The target was a dehydrogenase from Bacilli, possibly a single domain of it, with the sequence: MNKWKKEEILFDTMYEADIWADSIVNEMHGGNYDSYSTPDYKIACSLAFRLASIKHCRVYTEHEEDRYKVYAVFDTSNL

The starting nanobody, numbered sequentially along its chain, was: QVQLQESGGGLVQAGGSLRLSCAASGNTESINAMGWYRQAPGKEREFVAAILNNGSTLYADSVKGRFTISRDNAKNTVYLQMNSLKPEDTAVYYCASSWDGYWGQGTQVTVSS

Computed backbone of the complex, before any changes:
Amino acid sequence: MNKWKKEEILFDTMYEADIWADSIVNEMHGGNYDSYSTPDYKIACSLAFRLASIKHCRVYTEHEEDRYKVYAVFDTSNL
Amino acid sequence: QVQLQESGGGLVQAGGSLRLSCAASGNTESINAMGWYRQAPGKEREFVAAILNNGSTLYADSVKGRFTISRDNAKNTVYLQMNSLKPEDTAVYYCASSWDGYWGQGTQVTVSS
């Protein structure tokens, strides 16, 4: 069962979306939720790239209707 | 220290196709994702497509259905197949290997009407 955050924010630039995605990475890595839904491909792209850079993090994406969903699975086996 | 080399750009008629390549060399063990950005004159750089190590792909809305990103792991090379090109696709295309930007000098794609 996934814990998710549904986002409604749209950004005009990759720069703004990237700053926002950095905070989302921290929340997902911290365990607040493992799934994120956004209407903005800029957030989704930046988030996916950032999550993929984390060791032991598998990242999945879906694009349905007008939303991008980014899922992270962190290997937590006895860190 | 990763070096990225883009190639395959050029001039093409609207409706045509091009295939871009990005070859990665150096310390490629840390590359978890590769992708493409583009920048047209007077515009901000925009995301085009990305492929993750697990095979997941992501596309900007403006190219979805027309562009396909793929990877040849044996060659550490990522491809961008661009079909149904439009004048609006005219830009310098940059390859990137991480979330923080691009690594290459870019390859020009010009789509004439």

All structures here were computed, and the effects on binding were inferred from the modelled interfaces, not measured.

The first candidate combined Ala33Trp in the binder's CDR1, Leu52Tyr in CDR2 and Trp99Ser in CDR3. The old residues had no dependable contacts, because the starting design could not be placed on the target with confidence. Predicted affinity fell, and the start remained the working design. The candidate had no reliable placement either, so contacts could not explain the result.

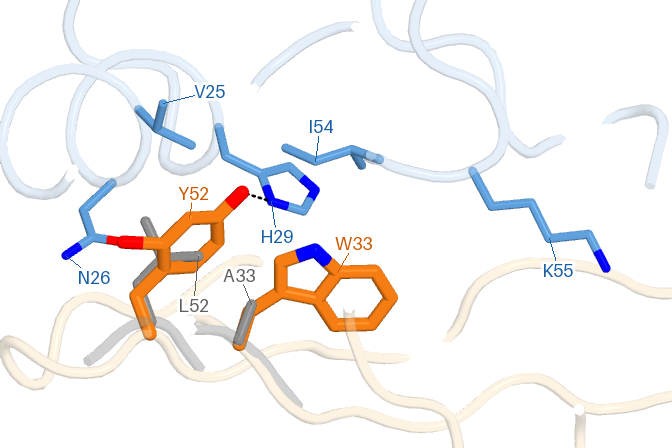
Leu52Tyr and Ala33Trp near target Val25, Asn26, His29, Ile54 and Lys55, with the old binder overlaid on the new pose, old side chains gray, new ones orange and target residues blue. Here and below, any dashes link polar atoms that lie close in one sampled model; the text follows the consensus of the predictions, so the two can differ.

The next candidate carried Asn54Ser in CDR2, again at a residue with no established contacts. It was a better predicted binder and became the working design. The nanobody now had a defined position, in which Ser54 lay against target Arg58 and Tyr60 and hydrogen-bonded to the backbone of Val59, all in one target strand. Serine holds its hydroxyl close to its own main chain, which probably let it reach the strand's backbone where the longer asparagine fitted less well.

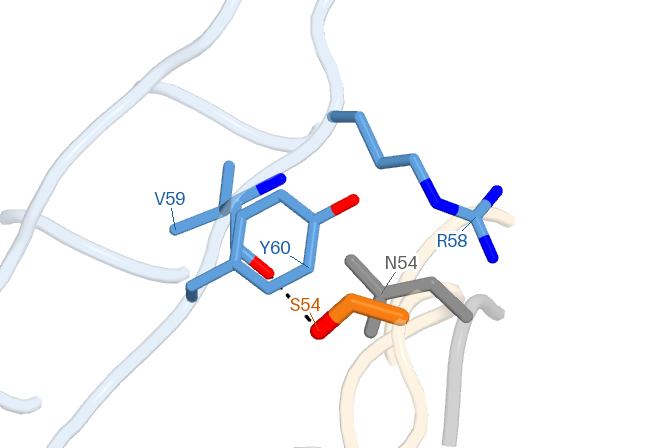
Asn54Ser beside target Arg58, Val59 and Tyr60.

Trp99Arg replaced a CDR3 tryptophan that rested on target Phe49 and Arg50. Predicted affinity held about level, and the mutation was not kept. Arg99 found no consistent partner on the target. Since the ring could be lost at so little cost, its contacts apparently contributed little.

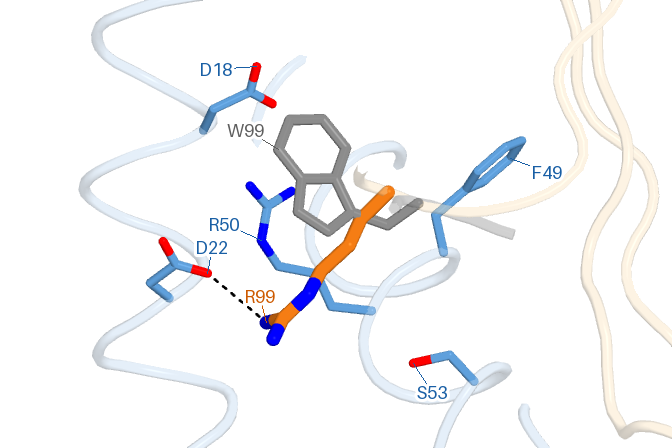
Trp99Arg with target Asp18, Asp22, Phe49, Arg50 and Ser53.

Leu52Phe enlarged a CDR2 residue that touched Ala48 in a target helix and Val59 in the strand. Predicted affinity rose, and Phe52 entered the working design. The ring kept both contacts and also reached target Ala52 and Thr61. Alanines leave room on a helix surface, and a broad nonpolar side chain probably filled the space between helix and strand more completely than leucine had.

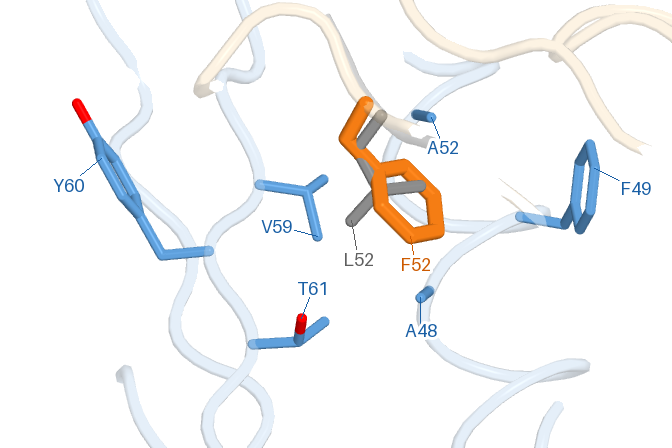
Leu52Phe among target Ala48, Phe49, Ala52, Val59, Tyr60 and Thr61.

Ser54Val altered the binder serine that met target Arg58 and Tyr60 and bonded to the Val59 backbone. The result was a poorer predicted binder, so serine stayed. Val54 touched only Tyr60 and had no hydroxyl to make the bond. Binder Asn53 also lost its backbone hydrogen bond to target Arg58, and binder Ser98 lost its hold on target Ala52 and Ser53. The small polar side chain seemed to help seat more of the nanobody than its own position.

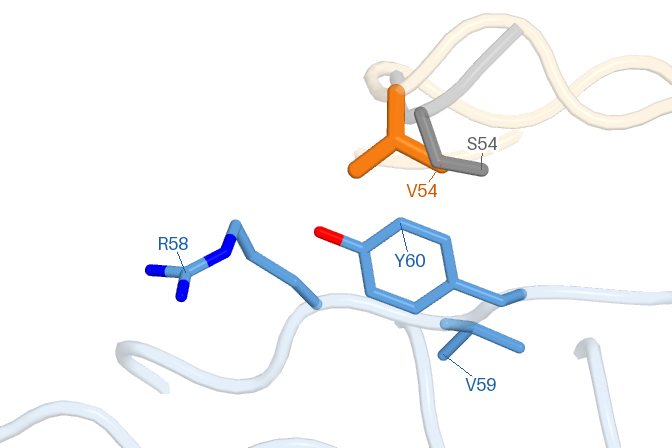
Ser54Val next to target Arg58, Val59 and Tyr60.

The sixth candidate brought together Asn32Thr in CDR1 with Asn53Asp and Tyr59Trp in CDR2. Asn32 had touched target Ala52 and hydrogen-bonded to its backbone, Asn53 had used its own backbone to bond to target Arg58, and Tyr59 had only grazed target Tyr41 and Tyr68. This was a better predicted binder, and all three mutations were carried forward.

Thr32 and Asp53 preserved their predecessors' contacts, while Trp59 settled against target His63. Binder Thr57 gained a backbone hydrogen bond to His63, and binder Trp99 made contact with target Phe49 and Arg50. In exchange, binder Lys64 let go of His63 and binder Ser98 left target Ala52. Closer pairing along the strand may have helped, as may a negative charge near Arg58, but no single mutation could be credited.

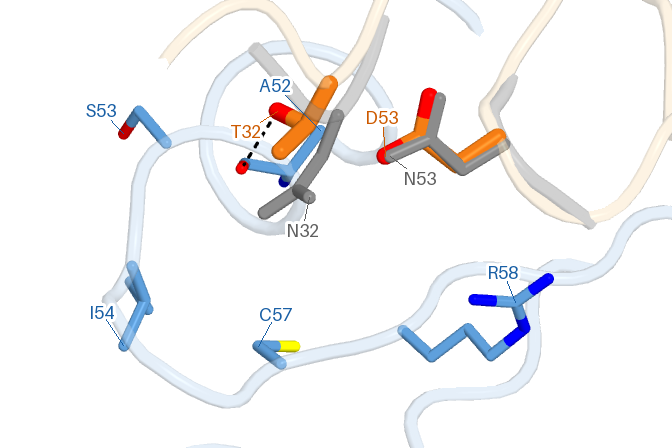
Asn32Thr and Asn53Asp near target Ala52, Ser53, Ile54, Cys57 and Arg58.

Phe52Ile changed the binder ring that spanned target Ala48, Ala52, Val59 and Thr61. Predicted affinity fell sharply, and the working design kept phenylalanine. The complex could no longer be modelled with confidence. Isoleucine is nonpolar too, but it is smaller and branches next to the backbone. With leucine also ranking below phenylalanine, the site appeared to reward reach and a flat shape as well as hydrophobicity.

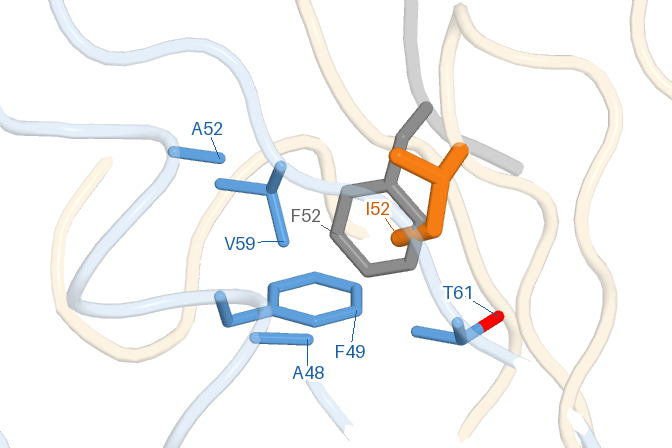
Phe52Ile with target Ala48, Phe49, Ala52, Val59 and Thr61.

Another candidate paired Phe52Tyr and Thr57Glu in CDR2 with Ser98Val in CDR3. Phe52 bridged the target's helix and strand, Thr57 made backbone hydrogen bonds to target Thr61 and His63, and Ser98 just brushed target Phe49. The combination was a far poorer predicted binder and was dropped. No trustworthy placement remained. A tyrosine hydroxyl might have been unwelcome in the largely nonpolar site, or glutamate might have disturbed the strand pairing, but the three effects could not be separated.

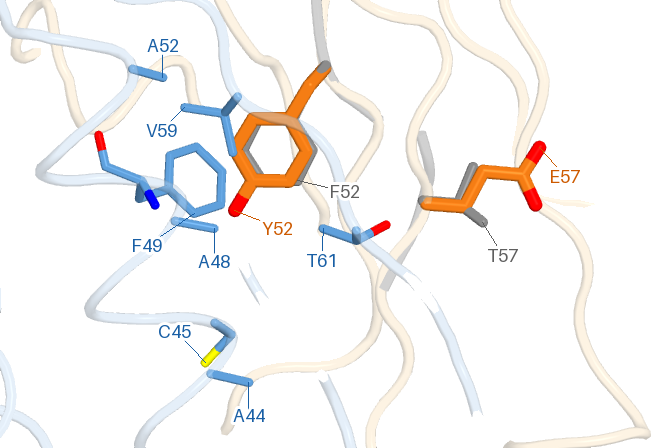
Phe52Tyr and Thr57Glu overlaid on the earlier design's pose, with target Ala44, Cys45, Ala48, Phe49, Ala52, Val59 and Thr61.

Trp99Arg was then tested in the updated working design, where the tryptophan lay against target Phe49 and Arg50. Predicted affinity was essentially unchanged, and Trp99 remained. As before, the arginine made no lasting contact, which reinforced the inference that the tryptophan was dispensable.

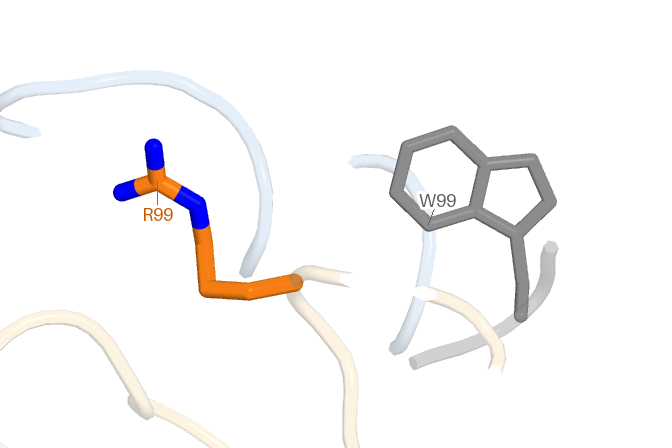
Trp99Arg with the old binder overlaid on the new pose and no target residue near enough to be drawn.

The tenth candidate made three CDR3 mutations: Ser98Ala, Trp99Arg and Gly101Phe. Ser98 had been in marginal contact with target Phe49, Trp99 had touched Phe49 and Arg50, and Gly101 had lacked a regular partner. Predicted affinity rose, and this became the working design.

Ala98 and Phe101 both pressed against Phe49, while Arg99 lay on target Ser53 and hydrogen-bonded to it through its own backbone. A methyl group and an aromatic ring are natural neighbours for a phenylalanine, so better nonpolar coverage of Phe49 was a plausible explanation. Because Trp99Arg alone had twice been neutral, the gain probably required one or both of the other mutations.

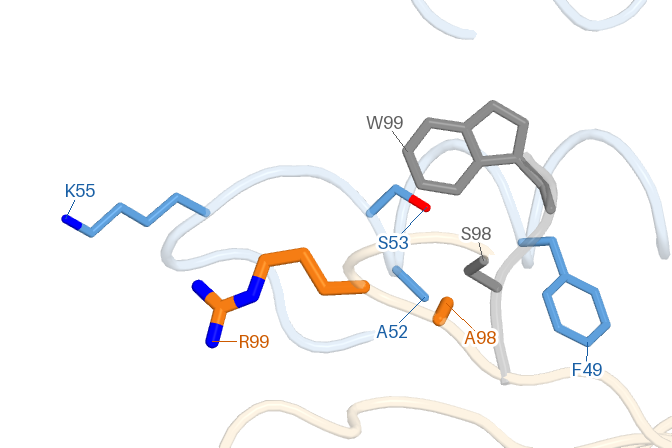
Trp99Arg and Ser98Ala near target Phe49, Ala52, Ser53 and Lys55, with the old binder overlaid on the new pose.

Ser54Gln, Leu58Gly and Arg99Lys came next, all in one candidate. Ser54 had engaged target Arg58, Val59 and Tyr60, Arg99 had met target Ser53, and Leu58, in CDR2, had nestled against target Ala44, Cys45 and Tyr68. Predicted affinity fell steeply, and none of the three was adopted. The model lost any dependable binding position. Glutamine may have been too long for serine's place, and glycine removed a nonpolar side chain entirely, though either explanation remained untested on its own.

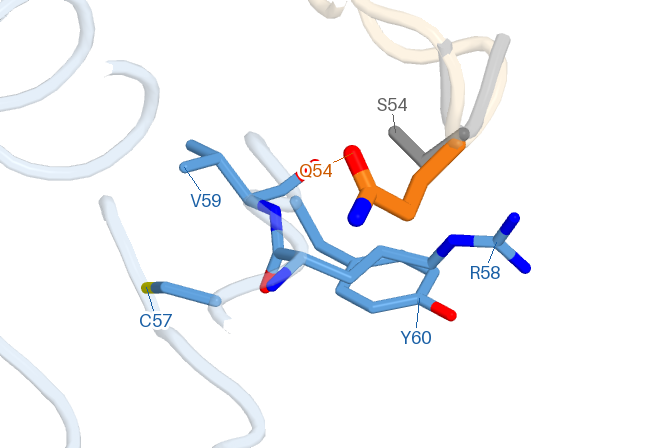
Ser54Gln overlaid on the earlier design's pose, beside target Cys57, Arg58, Val59 and Tyr60.

Ser56Glu changed a CDR2 serine that sat against target Tyr60 and Thr61 and hydrogen-bonded to the Thr61 backbone. It gave a much poorer predicted binder, leaving the working design as it was. The variant could not be positioned reliably. Glutamate is longer and charged, and it cannot donate a hydrogen bond as a hydroxyl does, so it probably suited this close approach to the strand badly. The nearby target Glu62 may have added repulsion.

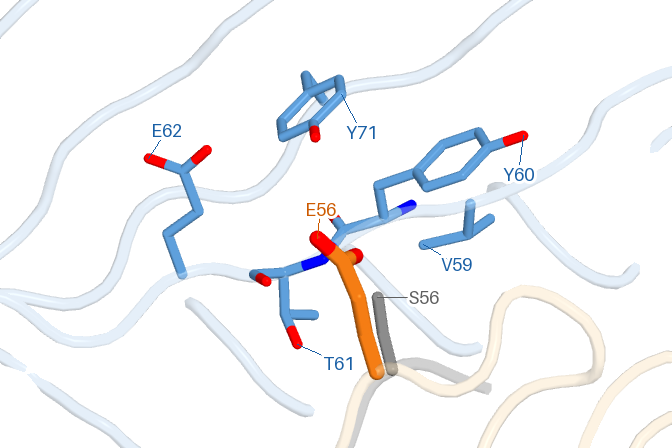
Ser56Glu overlaid on the earlier design's pose, with target Val59, Tyr60, Thr61, Glu62 and Tyr71.

Leu58Phe put a ring in place of the binder leucine that contacted target Ala44, Cys45 and Tyr68. There was a large fall in predicted affinity, and leucine was retained. Phe58 kept those partners and even added target Thr61. However, binder Thr57 lost its backbone hydrogen bond to target His63, and binder Asp61 no longer rested on target Tyr41. The ring seemed to wedge the neighbouring interface apart, showing how one residue could gain contacts while the design as a whole suffered.

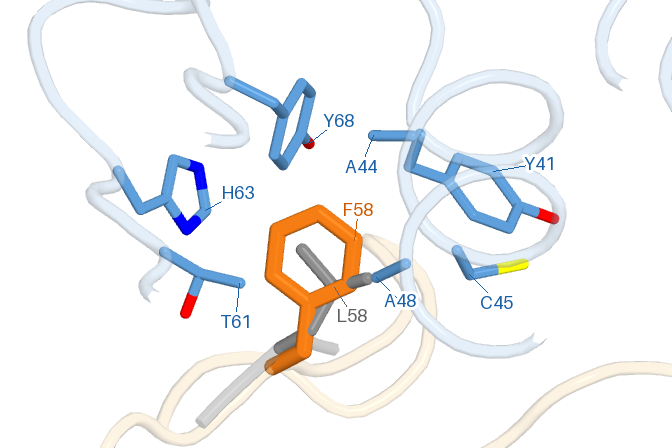
Leu58Phe among target Tyr41, Ala44, Cys45, Ala48, Thr61, His63 and Tyr68.

Leu58Tyr replaced the same leucine, with its contacts to target Ala44, Cys45 and Tyr68. This candidate was also a far poorer predicted binder and was set aside. This time no convincing complex emerged. Tyrosine adds a polar hydroxyl to the bulk of phenylalanine, and the two results together suggested a snug nonpolar site with too little room for a ring.

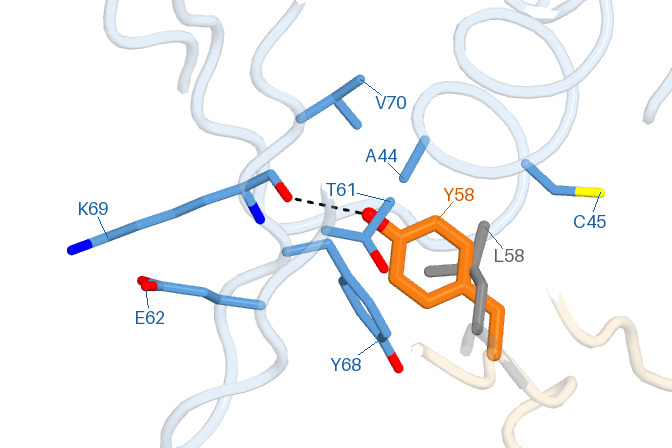
Leu58Tyr with target Ala44, Cys45, Thr61, Glu62, Tyr68, Lys69 and Val70.

A further candidate combined Trp59Tyr in CDR2 with Arg99Ser and Asp100Asn in CDR3. Trp59 had leaned on target His63 and Arg99 on target Ser53, while Asp100 had no stable contact. Predicted affinity fell, so the working design stood. Tyr59 only skimmed target Tyr41 and Tyr68, and neither Ser99 nor Asn100 engaged the target consistently. Binder Phe101 also came away from target Phe49, and a salt bridge between binder Asp53 and target Arg58 disappeared. The losses in both loops probably mattered, but could not be assigned to one mutation.

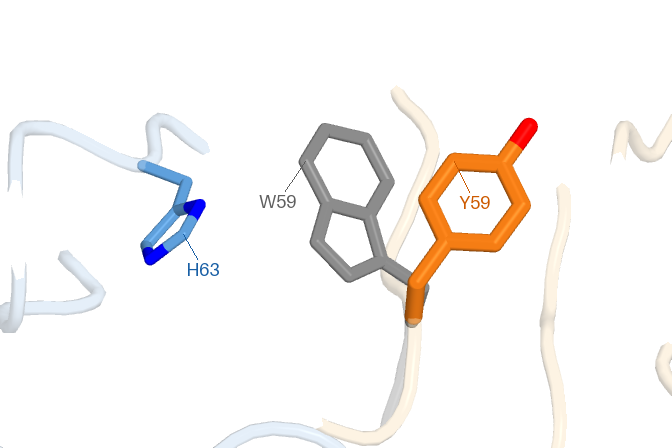
Trp59Tyr beside target His63.

Thr32Leu changed the CDR1 threonine that touched target Ala52 and hydrogen-bonded to its backbone. Predicted affinity fell a long way, and threonine was kept. The nanobody's placement became uncertain. Asparagine and threonine had both made this bond, whereas the leucine side chain could not, so the position likely needed a compact polar group.

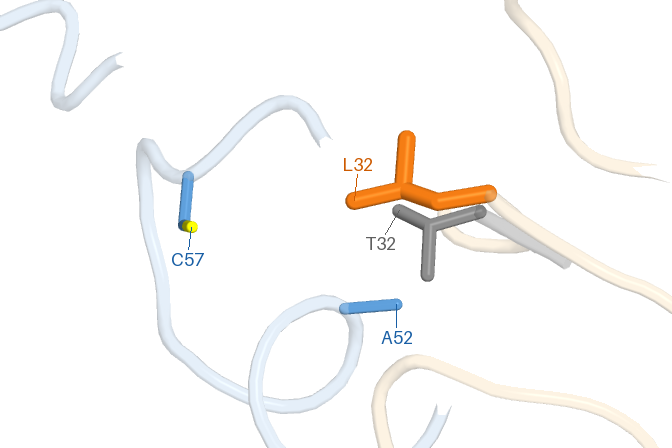
Thr32Leu near target Ala52 and Cys57.

The best design overall was the tenth candidate, which differed from the start by Asn32Thr, Leu52Phe, Asn53Asp, Asn54Ser, Tyr59Trp, Ser98Ala, Trp99Arg and Gly101Phe. It was a far better predicted binder than the starting nanobody, although its modelled interface was only moderately confident.

Its sequence was: QVQLQESGGGLVQAGGSLRLSCAASGNTESITAMGWYRQAPGKEREFVAAIFDSGSTLWADSVKGRFTISRDNAKNTVYLQMNSLKPEDTAVYYCASARDFYWGQGTQVTVSS

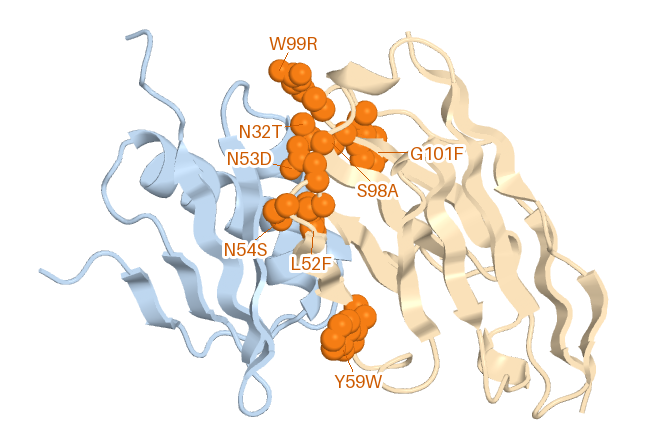
The whole final complex, with the target pale blue, the binder pale orange and the side chains that differ from the start shown as orange spheres.

The predictions favored a binder that followed the target strand from Arg58 to His63 while covering the adjacent helix. CDR2 carried most of this interface. It did best with small hydroxyl side chains at binder positions 54 and 56, bonding to the backbone of target Val59 and Thr61, and with the backbone bonds of binder Thr57 intact. Binder Asp53 opposite target Arg58 and binder Trp59 on target His63 belonged to the preferred arrangement, though neither was tested alone.

The nonpolar sites called for different shapes. Phenylalanine was favored at binder position 52, over target Ala48, Ala52 and Val59, but leucine at position 58, against target Ala44, Cys45 and Tyr68. Target Phe49 was covered by binder Ala33, Ala50, Ala98 and Phe101, and target Tyr41 by the unaltered framework residues Phe47, Ala60 and Asp61. Binder position 32 appeared to need a small polar side chain for the backbone of target Ala52, while position 99 accepted either tryptophan or arginine.

The predictions argued against nonpolar replacements for the hydrogen-bonding side chains at binder positions 32 and 54, a long acidic residue at 56, a smaller aliphatic residue at 52 and an aromatic ring at 58.